# A minibinder against the Holliday junction nuclease RuvC

The target is RuvC from Bacillaceae: MARSKKAFRTLAIDTSLGCPGIAVIDVINGKPKLIDVSHVKTKSTEPIALRTQIIEAWALLFIRRHAPYDLIIREGFASKIPHTNYTVFSAWNAVDRALNSFGLKVDDSIGQASVKKKLLGKGRAEKEEVEAGVRRYVEWGEFETNDQSDACAIGLAYLIDKEIITKEETE

The starting design is a 70-residue minibinder: GEQEVRDFIESLKNSDLSLSIKFIKVVLVMAEVMAAKAANAGSSKAIREDLERQLDLLYDYGEEVFKAIQ

The two are predicted to dock like this:
Amino acid sequence: MARSKKAFRTLAIDTSLGCPGIAVIDVINGKPKLIDVSHVKTKSTEPIALRTQIIEAWALLFIRRHAPYDLIIREGFASKIPHTNYTVFSAWNAVDRALNSFGLKVDDSIGQASVKKKLLGKGRAEKEEVEAGVRRYVEWGEFETNDQSDACAIGLAYLIDKEIITKEETE
Amino acid sequence: GEQEVRDFIESLKNSDLSLSIKFIKVVLVMAEVMAAKAANAGSSKAIREDLERQLDLLYDYGEEVFKAIQ
Repeated sequence: MARSKKAFRTLAIDTSLGCPGIAVIDVINGKPKLIDVSHVKTKSTEPIALRTQIIEAWALLFIRRHAPYDLIIREGFASKIPHTNYTVFSAWNAVDRALNSFGLKVDDSIGQASVKKKLLGKGRAEKEEVEAGVRRYVEWGEFETNDQSDACAIGLAYLIDKEIITKEETE
Repeated sequence: GEQEVRDFIESLKNSDLSLSIKFIKVVLVMAEVMAAKAANAGSSKAIREDLERQLDLLYDYGEEVFKAIQ
């Protein structure tokens, strides 16, 4: 697909095993536009291997739809709980495998507290506050789940942090 | 080729496999065709267009299955 304007296209990933989210955000003249969002749910009653295959397939479908990208990012993660790390990084690998099918990789990450701080001005926020913050920057109909708006938040926060877009005033 | 992809999709549609398995299988074939597309970047227009048609078919069915899962 050819773009008629030099849009800076970012793919942003909110990775989890249960309900990962993904978003495409274009920036034109310093202004962000949300192009698409998606999520997929996997069942905790299914084997982790099957859940990761579903995530990989979902990601591959979405990634193909909007390629090419200028930047691919995800939210960073760390936990002291070994099982939580296993489940999260299994989902990371599933999305990474989908990216690898296109010769792509994640370029950078942004920490969870940094997302909220850059987007909202504070390190902790409820899901509703995160969505409200996203809507200060982009227009979108209904986010079907918080995972869709969380993926948008990751992308926007990174773009603000790198000064690719300007932080909106809270007034 | 394109006909082989059409036959593959029809076989999945007629199967008793779960939607999740159908989704996974179509993605596996899509990855194979993507690899073939990369290997044939210097090939004739006819070959490259046939590979694109194969990908379009697989993508369309993959979207159909994904919507049915959700």

All structures and outcomes described here are computed from predicted models of the interface, and none is measured.

## The binder's second helix against the target's helical face

The first variant combines F23M and I24N. In the starting design, binder Phe23 rests against target Ala57, Trp58 and Leu61, while binder Ile24 meets target Gln53 and Ile54. In the prediction, the double mutant looks like a step backward and is dropped. It has no reliable placement on the target. Reduced hydrophobic packing is a plausible cause, but neither mutation can be blamed alone.

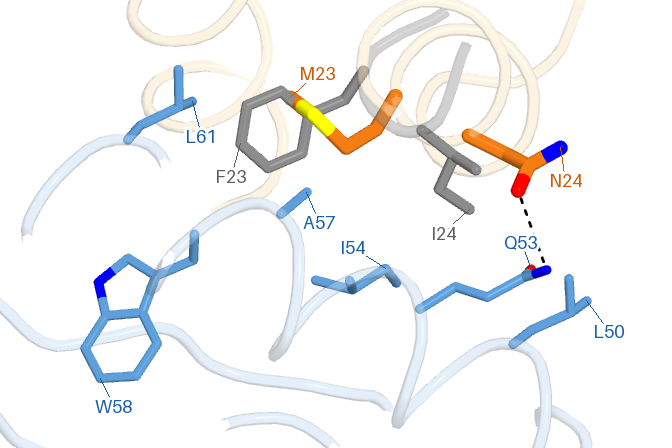
F23M and I24N, with old side chains gray, new ones orange, and target residues including Gln53, Ile54, Trp58 and Leu61 blue. Only one of the repeated predictions is pictured each time, with dashes for its possible hydrogen bonds; the text counts only contacts that most of the models share.

M34L alters a methionine farther along the same binder helix, which lies against target Ser101 and Phe102. Predicted binding stays about where it was, so the starting design remains the running best. The leucine keeps Phe102 and exchanges Ser101 for target Leu60, apparently an even trade.

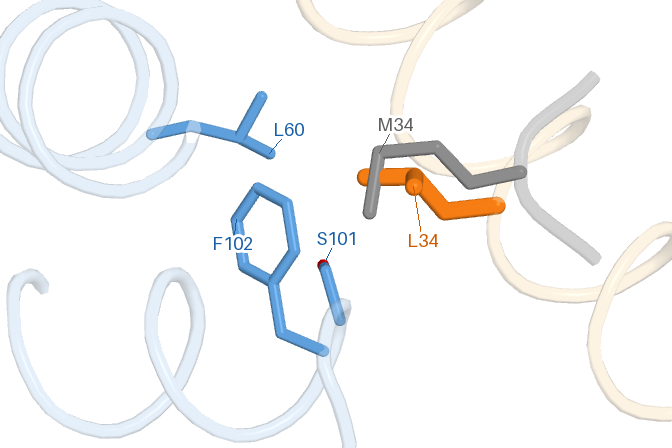
M34L beside target Leu60, Ser101 and Phe102.

F23Y adds a hydroxyl to the binder ring that contacts target Ala57, Trp58 and Leu61. The binder is now expected to bind less readily, and Phe23 stays. The model gives no dependable pose, though this nonpolar patch may offer the hydroxyl neither room nor a hydrogen-bond partner.

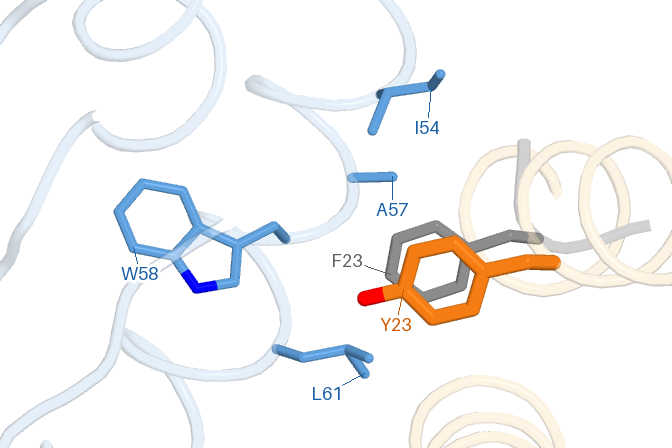
F23Y beside target Ile54, Ala57, Trp58 and Leu61.

The next variant pairs I24V with I69M. Binder Ile24 touches target Gln53 and Ile54, whereas Ile69, in the binder's third helix, has no consistent target contact. The pair renders the binder more potent in the model and becomes the running best.

Val24 keeps both neighbors, and Met69 grazes target Ile54. Target Leu61 gains contact with binder Val27 and loses it with binder Glu63. These small shifts do not clearly explain the gain, which cannot be assigned to either mutation.

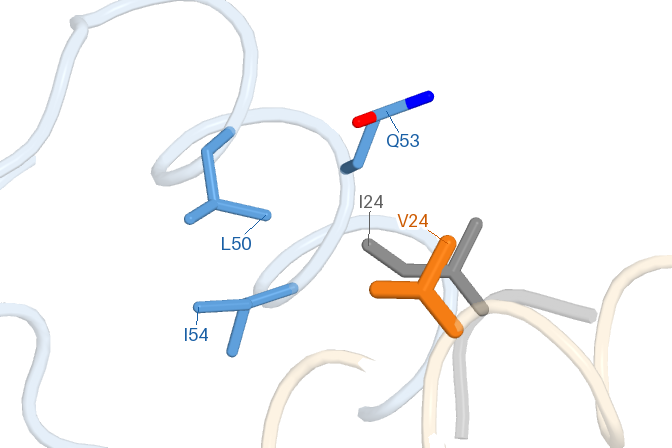
I24V beside target Leu50, Gln53 and Ile54.

M34L is tried on this new background, where binder Met34 still meets target Ser101 and Phe102. The mutant is predicted to bind much as the running best does and is not kept. Once again the leucine settles against target Leu60 and Phe102, seemingly gaining no more than it gives up.

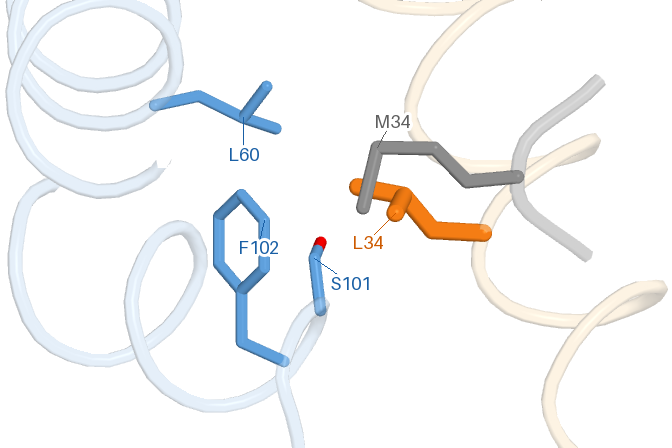
M34L with target Leu60, Ser101 and Phe102.

## Around target Ile54 and Trp58

F23I puts a branched aliphatic side chain in place of the binder ring lying on target Ala57, Trp58 and Leu61. As modelled, the mutant looks like a setback and is discarded. No trustworthy pose emerges. Hydrophobicity alone seems insufficient here, perhaps because isoleucine cannot reproduce the reach and flat face of a phenyl ring.

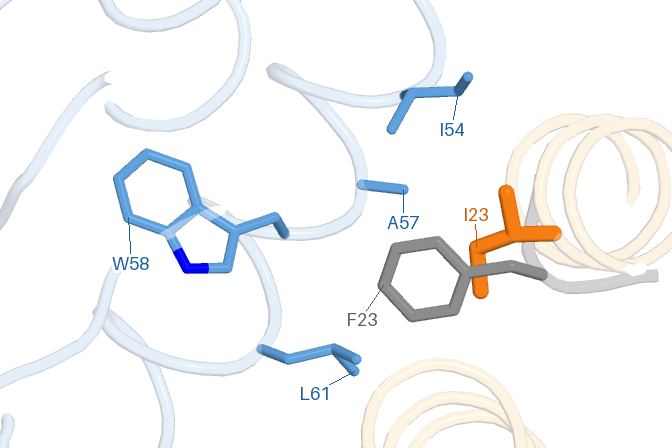
F23I beside target Ile54, Ala57, Trp58 and Leu61.

F23I is then combined with I21L. Binder Ile21 only brushes target Leu50, while Phe23 occupies its patch beside target Trp58. With this pair, computed binding gets worse, and neither mutation is retained. The placement is again uncertain. Since F23I is unfavorable alone, the simplest reading is that Leu21 fails to compensate.

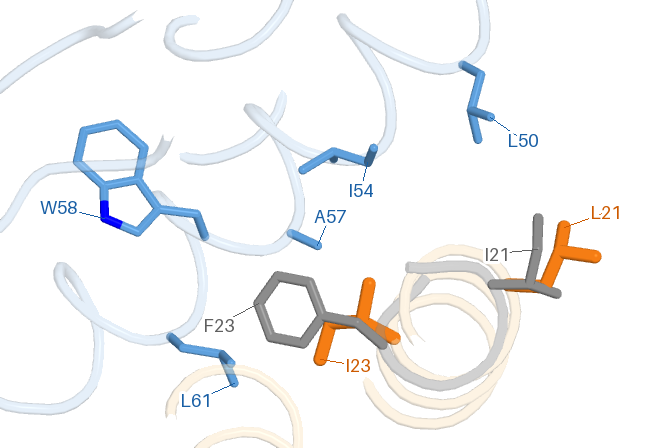
F23I and I21L near target Leu50, Ile54, Ala57, Trp58 and Leu61.

V24F and F66V add one aromatic ring to the binder and remove another. Val24 contacts target Gln53 and Ile54, and Phe66 reaches from the third helix to target Val40 and Trp58. The binder is now predicted to bind far less readily, and the pair is rejected. The model cannot place it with confidence. Valine may leave Val40 and Trp58 poorly covered, but the two mutations are not tested separately.

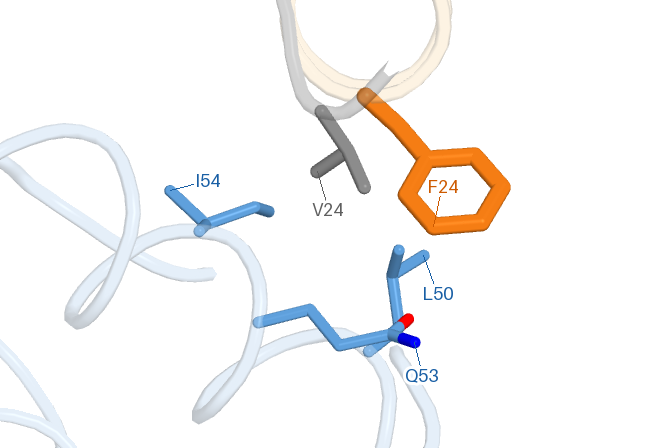
V24F beside target Leu50, Gln53 and Ile54.

F23R brings a positive charge to the binder position facing target Ala57, Trp58 and Leu61. It renders the binder far less potent in the prediction, so Phe23 is retained. There is no credible pose to inspect. A likely reason is that arginine both forfeits the ring's packing and is costly to strip of water against a nonpolar surface.

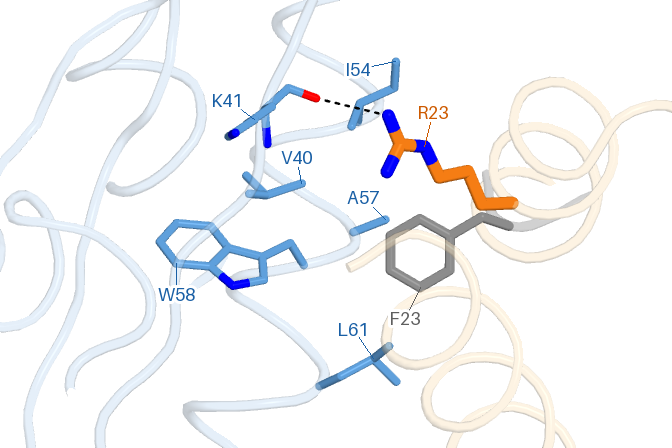
F23R among target Val40, Lys41, Ile54, Ala57, Trp58 and Leu61.

## From target Ala57 to Phe102

V27G removes the side chain of a second-helix binder residue that sits against target Ala57, Leu60 and Leu61. By prediction, the mutant should bind far more avidly than the running best, which it replaces.

Gly27 only skims Ala57 and Leu60, but binder Phe23 now also reaches target Ile54, and binder Glu52 forms a salt bridge with target Arg64. Glycine usually destabilizes a helix, yet it also lets helices approach closely. The valine may have acted as a spacer, making contacts of its own while preventing better ones elsewhere.

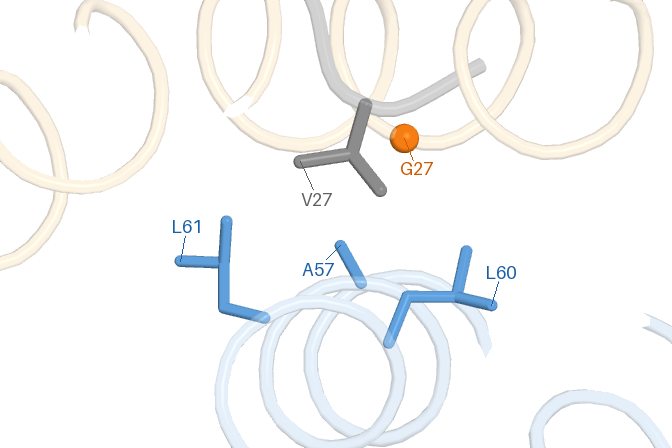
V27G opposite target Ala57, Leu60 and Leu61.

M34L is next made with Gly27 in place, replacing the binder methionine that touches target Ser101 and Phe102. The mutant looks like an improvement in the model and is carried forward. Leu34 keeps both neighbors instead of shifting toward target Leu60, and binder Phe66 gains target Leu61. The altered fit around Gly27 may let the shorter, less flexible leucine sit well, which would explain why the same mutation was neutral earlier.

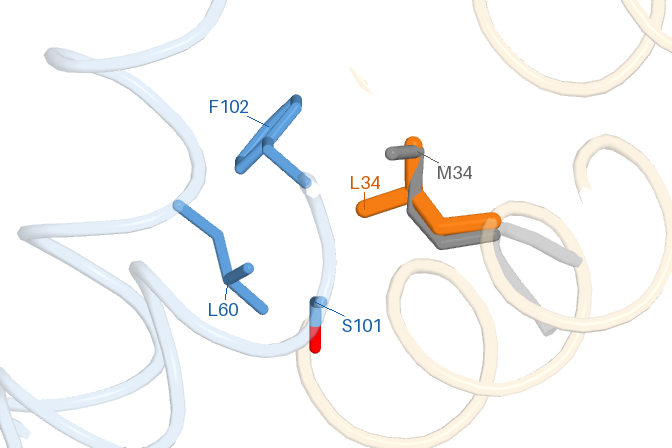
M34L near target Leu60, Ser101 and Phe102.

## The edge near target Glu46 and Gln53

V24S places a small polar residue where binder Val24 meets target Gln53 and Ile54. Modelled binding stays roughly level, and valine is kept. Ser24 holds Gln53 but loses Ile54. Meanwhile binder Ser20 hydrogen-bonds to target Glu46 and binder Met30 reaches target Ala57, which may offset the loss.

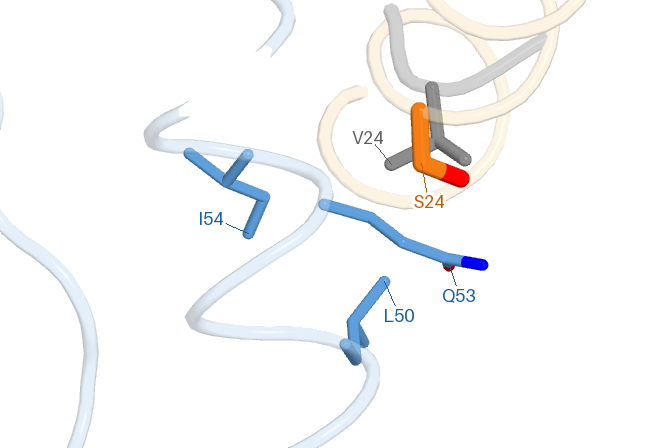
V24S beside target Leu50, Gln53 and Ile54.

S20Y enlarges a binder serine that makes only glancing contact with target Glu46 and Ile54. The binder is now expected to engage the target less readily, so serine stays. Tyr20 lies against target Lys43, Glu46 and Ile54, but binder Phe66 loses target Leu61. The bulky ring may nudge the binder out of position, buying peripheral contact at the expense of central packing.

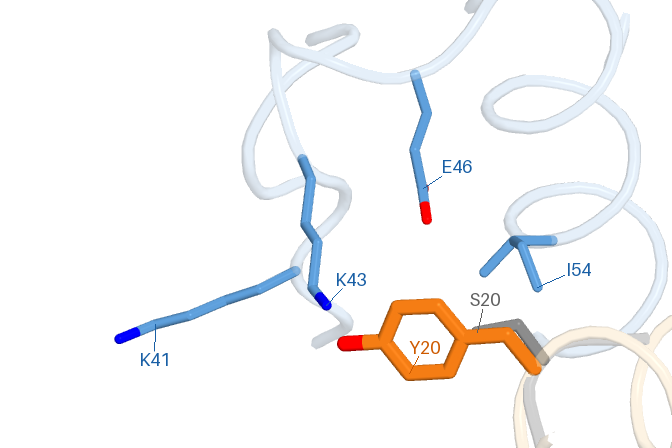
S20Y among target Lys41, Lys43, Glu46 and Ile54.

## The binder's third helix beside target Leu60

Y59F removes the hydroxyl from binder Tyr59, which hydrogen-bonds to the backbone of target Leu60 and rests against Leu60, Leu61 and Arg64. The mutation renders the binder more potent in the prediction and joins the running best. Phe59 keeps those packing partners and adds target Phe102. The hydrogen bond may scarcely have repaid the cost of burying a hydroxyl, whereas the plain ring suits these largely nonpolar surroundings.

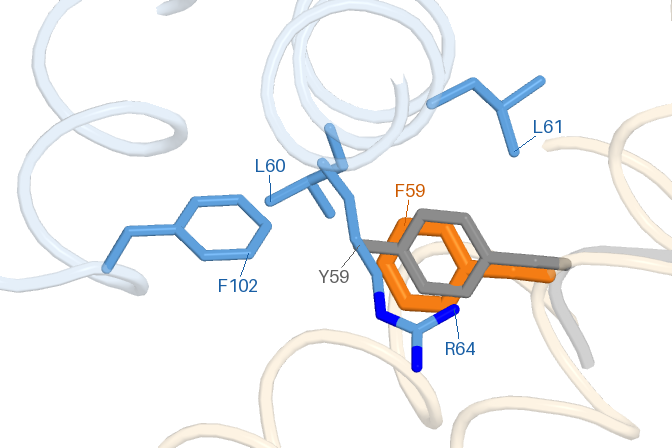
Y59F among target Leu60, Leu61, Arg64 and Phe102.

## The rim at target Leu50

V24W introduces a large indole where binder Val24 touches target Gln53 and Ile54. The mutant is expected to bind about as well as the running best and is not adopted. Trp24 lies against target Leu50 and Gln53 and hydrogen-bonds to the latter, but gives up Ile54. Binder Ser20 gains a hydrogen bond to target Glu46, and binder Ile21 closes on Leu50. These additions bring no net benefit, perhaps because they remain partly exposed to water.

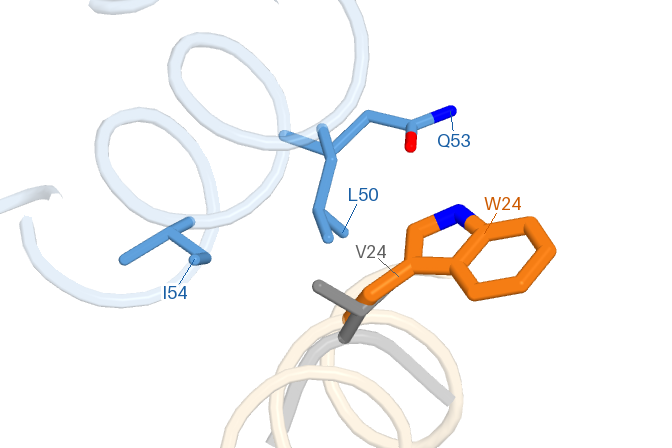
V24W beside target Leu50, Gln53 and Ile54.

I21K and V24I change binder Ile21, which grazes target Leu50, and binder Val24, which meets target Gln53 and Ile54. In the model the pair looks like a wash, leaving the running best unchanged. Lys21 makes no lasting target contact, while Ile24 spans Leu50, Gln53 and Ile54. The mutations may each matter little, or their effects may cancel.

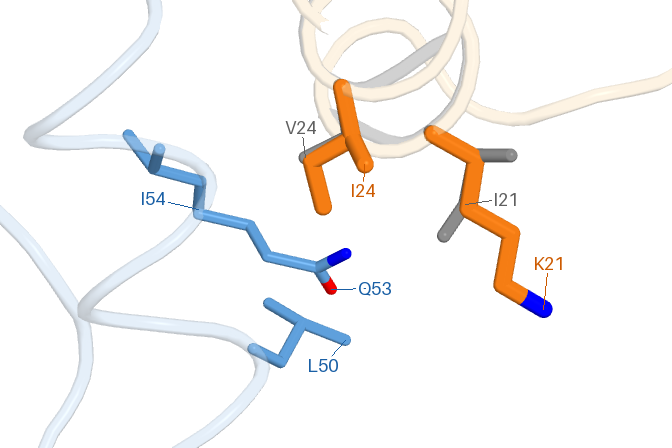
V24I and I21K near target Leu50, Gln53 and Ile54.

## The interface as a whole

The best design overall carries I24V, V27G, M34L, Y59F and I69M. It is predicted to bind far better than the starting design, with a confidently modelled interface.

Its sequence is: GEQEVRDFIESLKNSDLSLSIKFVKVGLVMAEVLAAKAANAGSSKAIREDLERQLDLLFDYGEEVFKAMQ

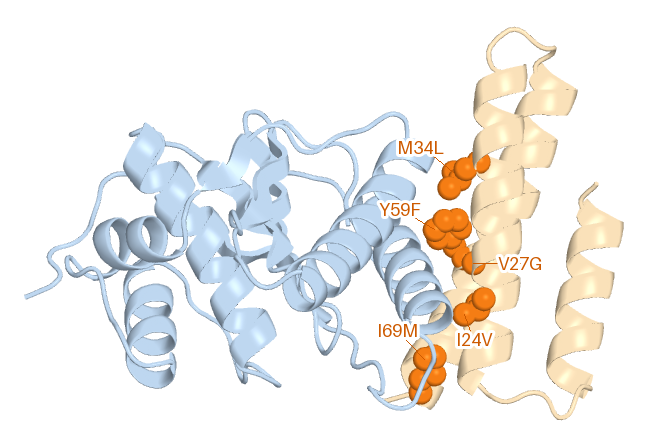
The final complex, with the target pale blue, the binder pale orange, and side chains that differ from the start as orange spheres.

The predictions favor a binder that lays a close-fitting hydrophobic face over target Ile54, Ala57, Trp58, Leu60 and Leu61. Binder position 23 prefers phenylalanine to tyrosine, isoleucine and especially arginine, and position 59 prefers it to tyrosine. Binder Phe66 covers target Val40, Trp58 and Leu61, although its importance is never isolated. Glycine is strongly favored over valine at binder position 27, and once it is present, leucine at 34 suits target Ser101 and Phe102.

Binder Met30 adds packing against target Leu60 and Leu61. Alongside, binder Glu52 and Asp56 form salt bridges with target Arg64, as binder Glu63 does with target Arg65, though no variant tests these positions. Binder position 24 is permissive, with valine, serine and tryptophan faring similarly.

The predictions disfavor polar or charged groups on the central aromatic positions, loss of the ring at 23, and tyrosine's bulk at 20. They reward a close fit across the hydrophobic center more than extra contacts at its rim.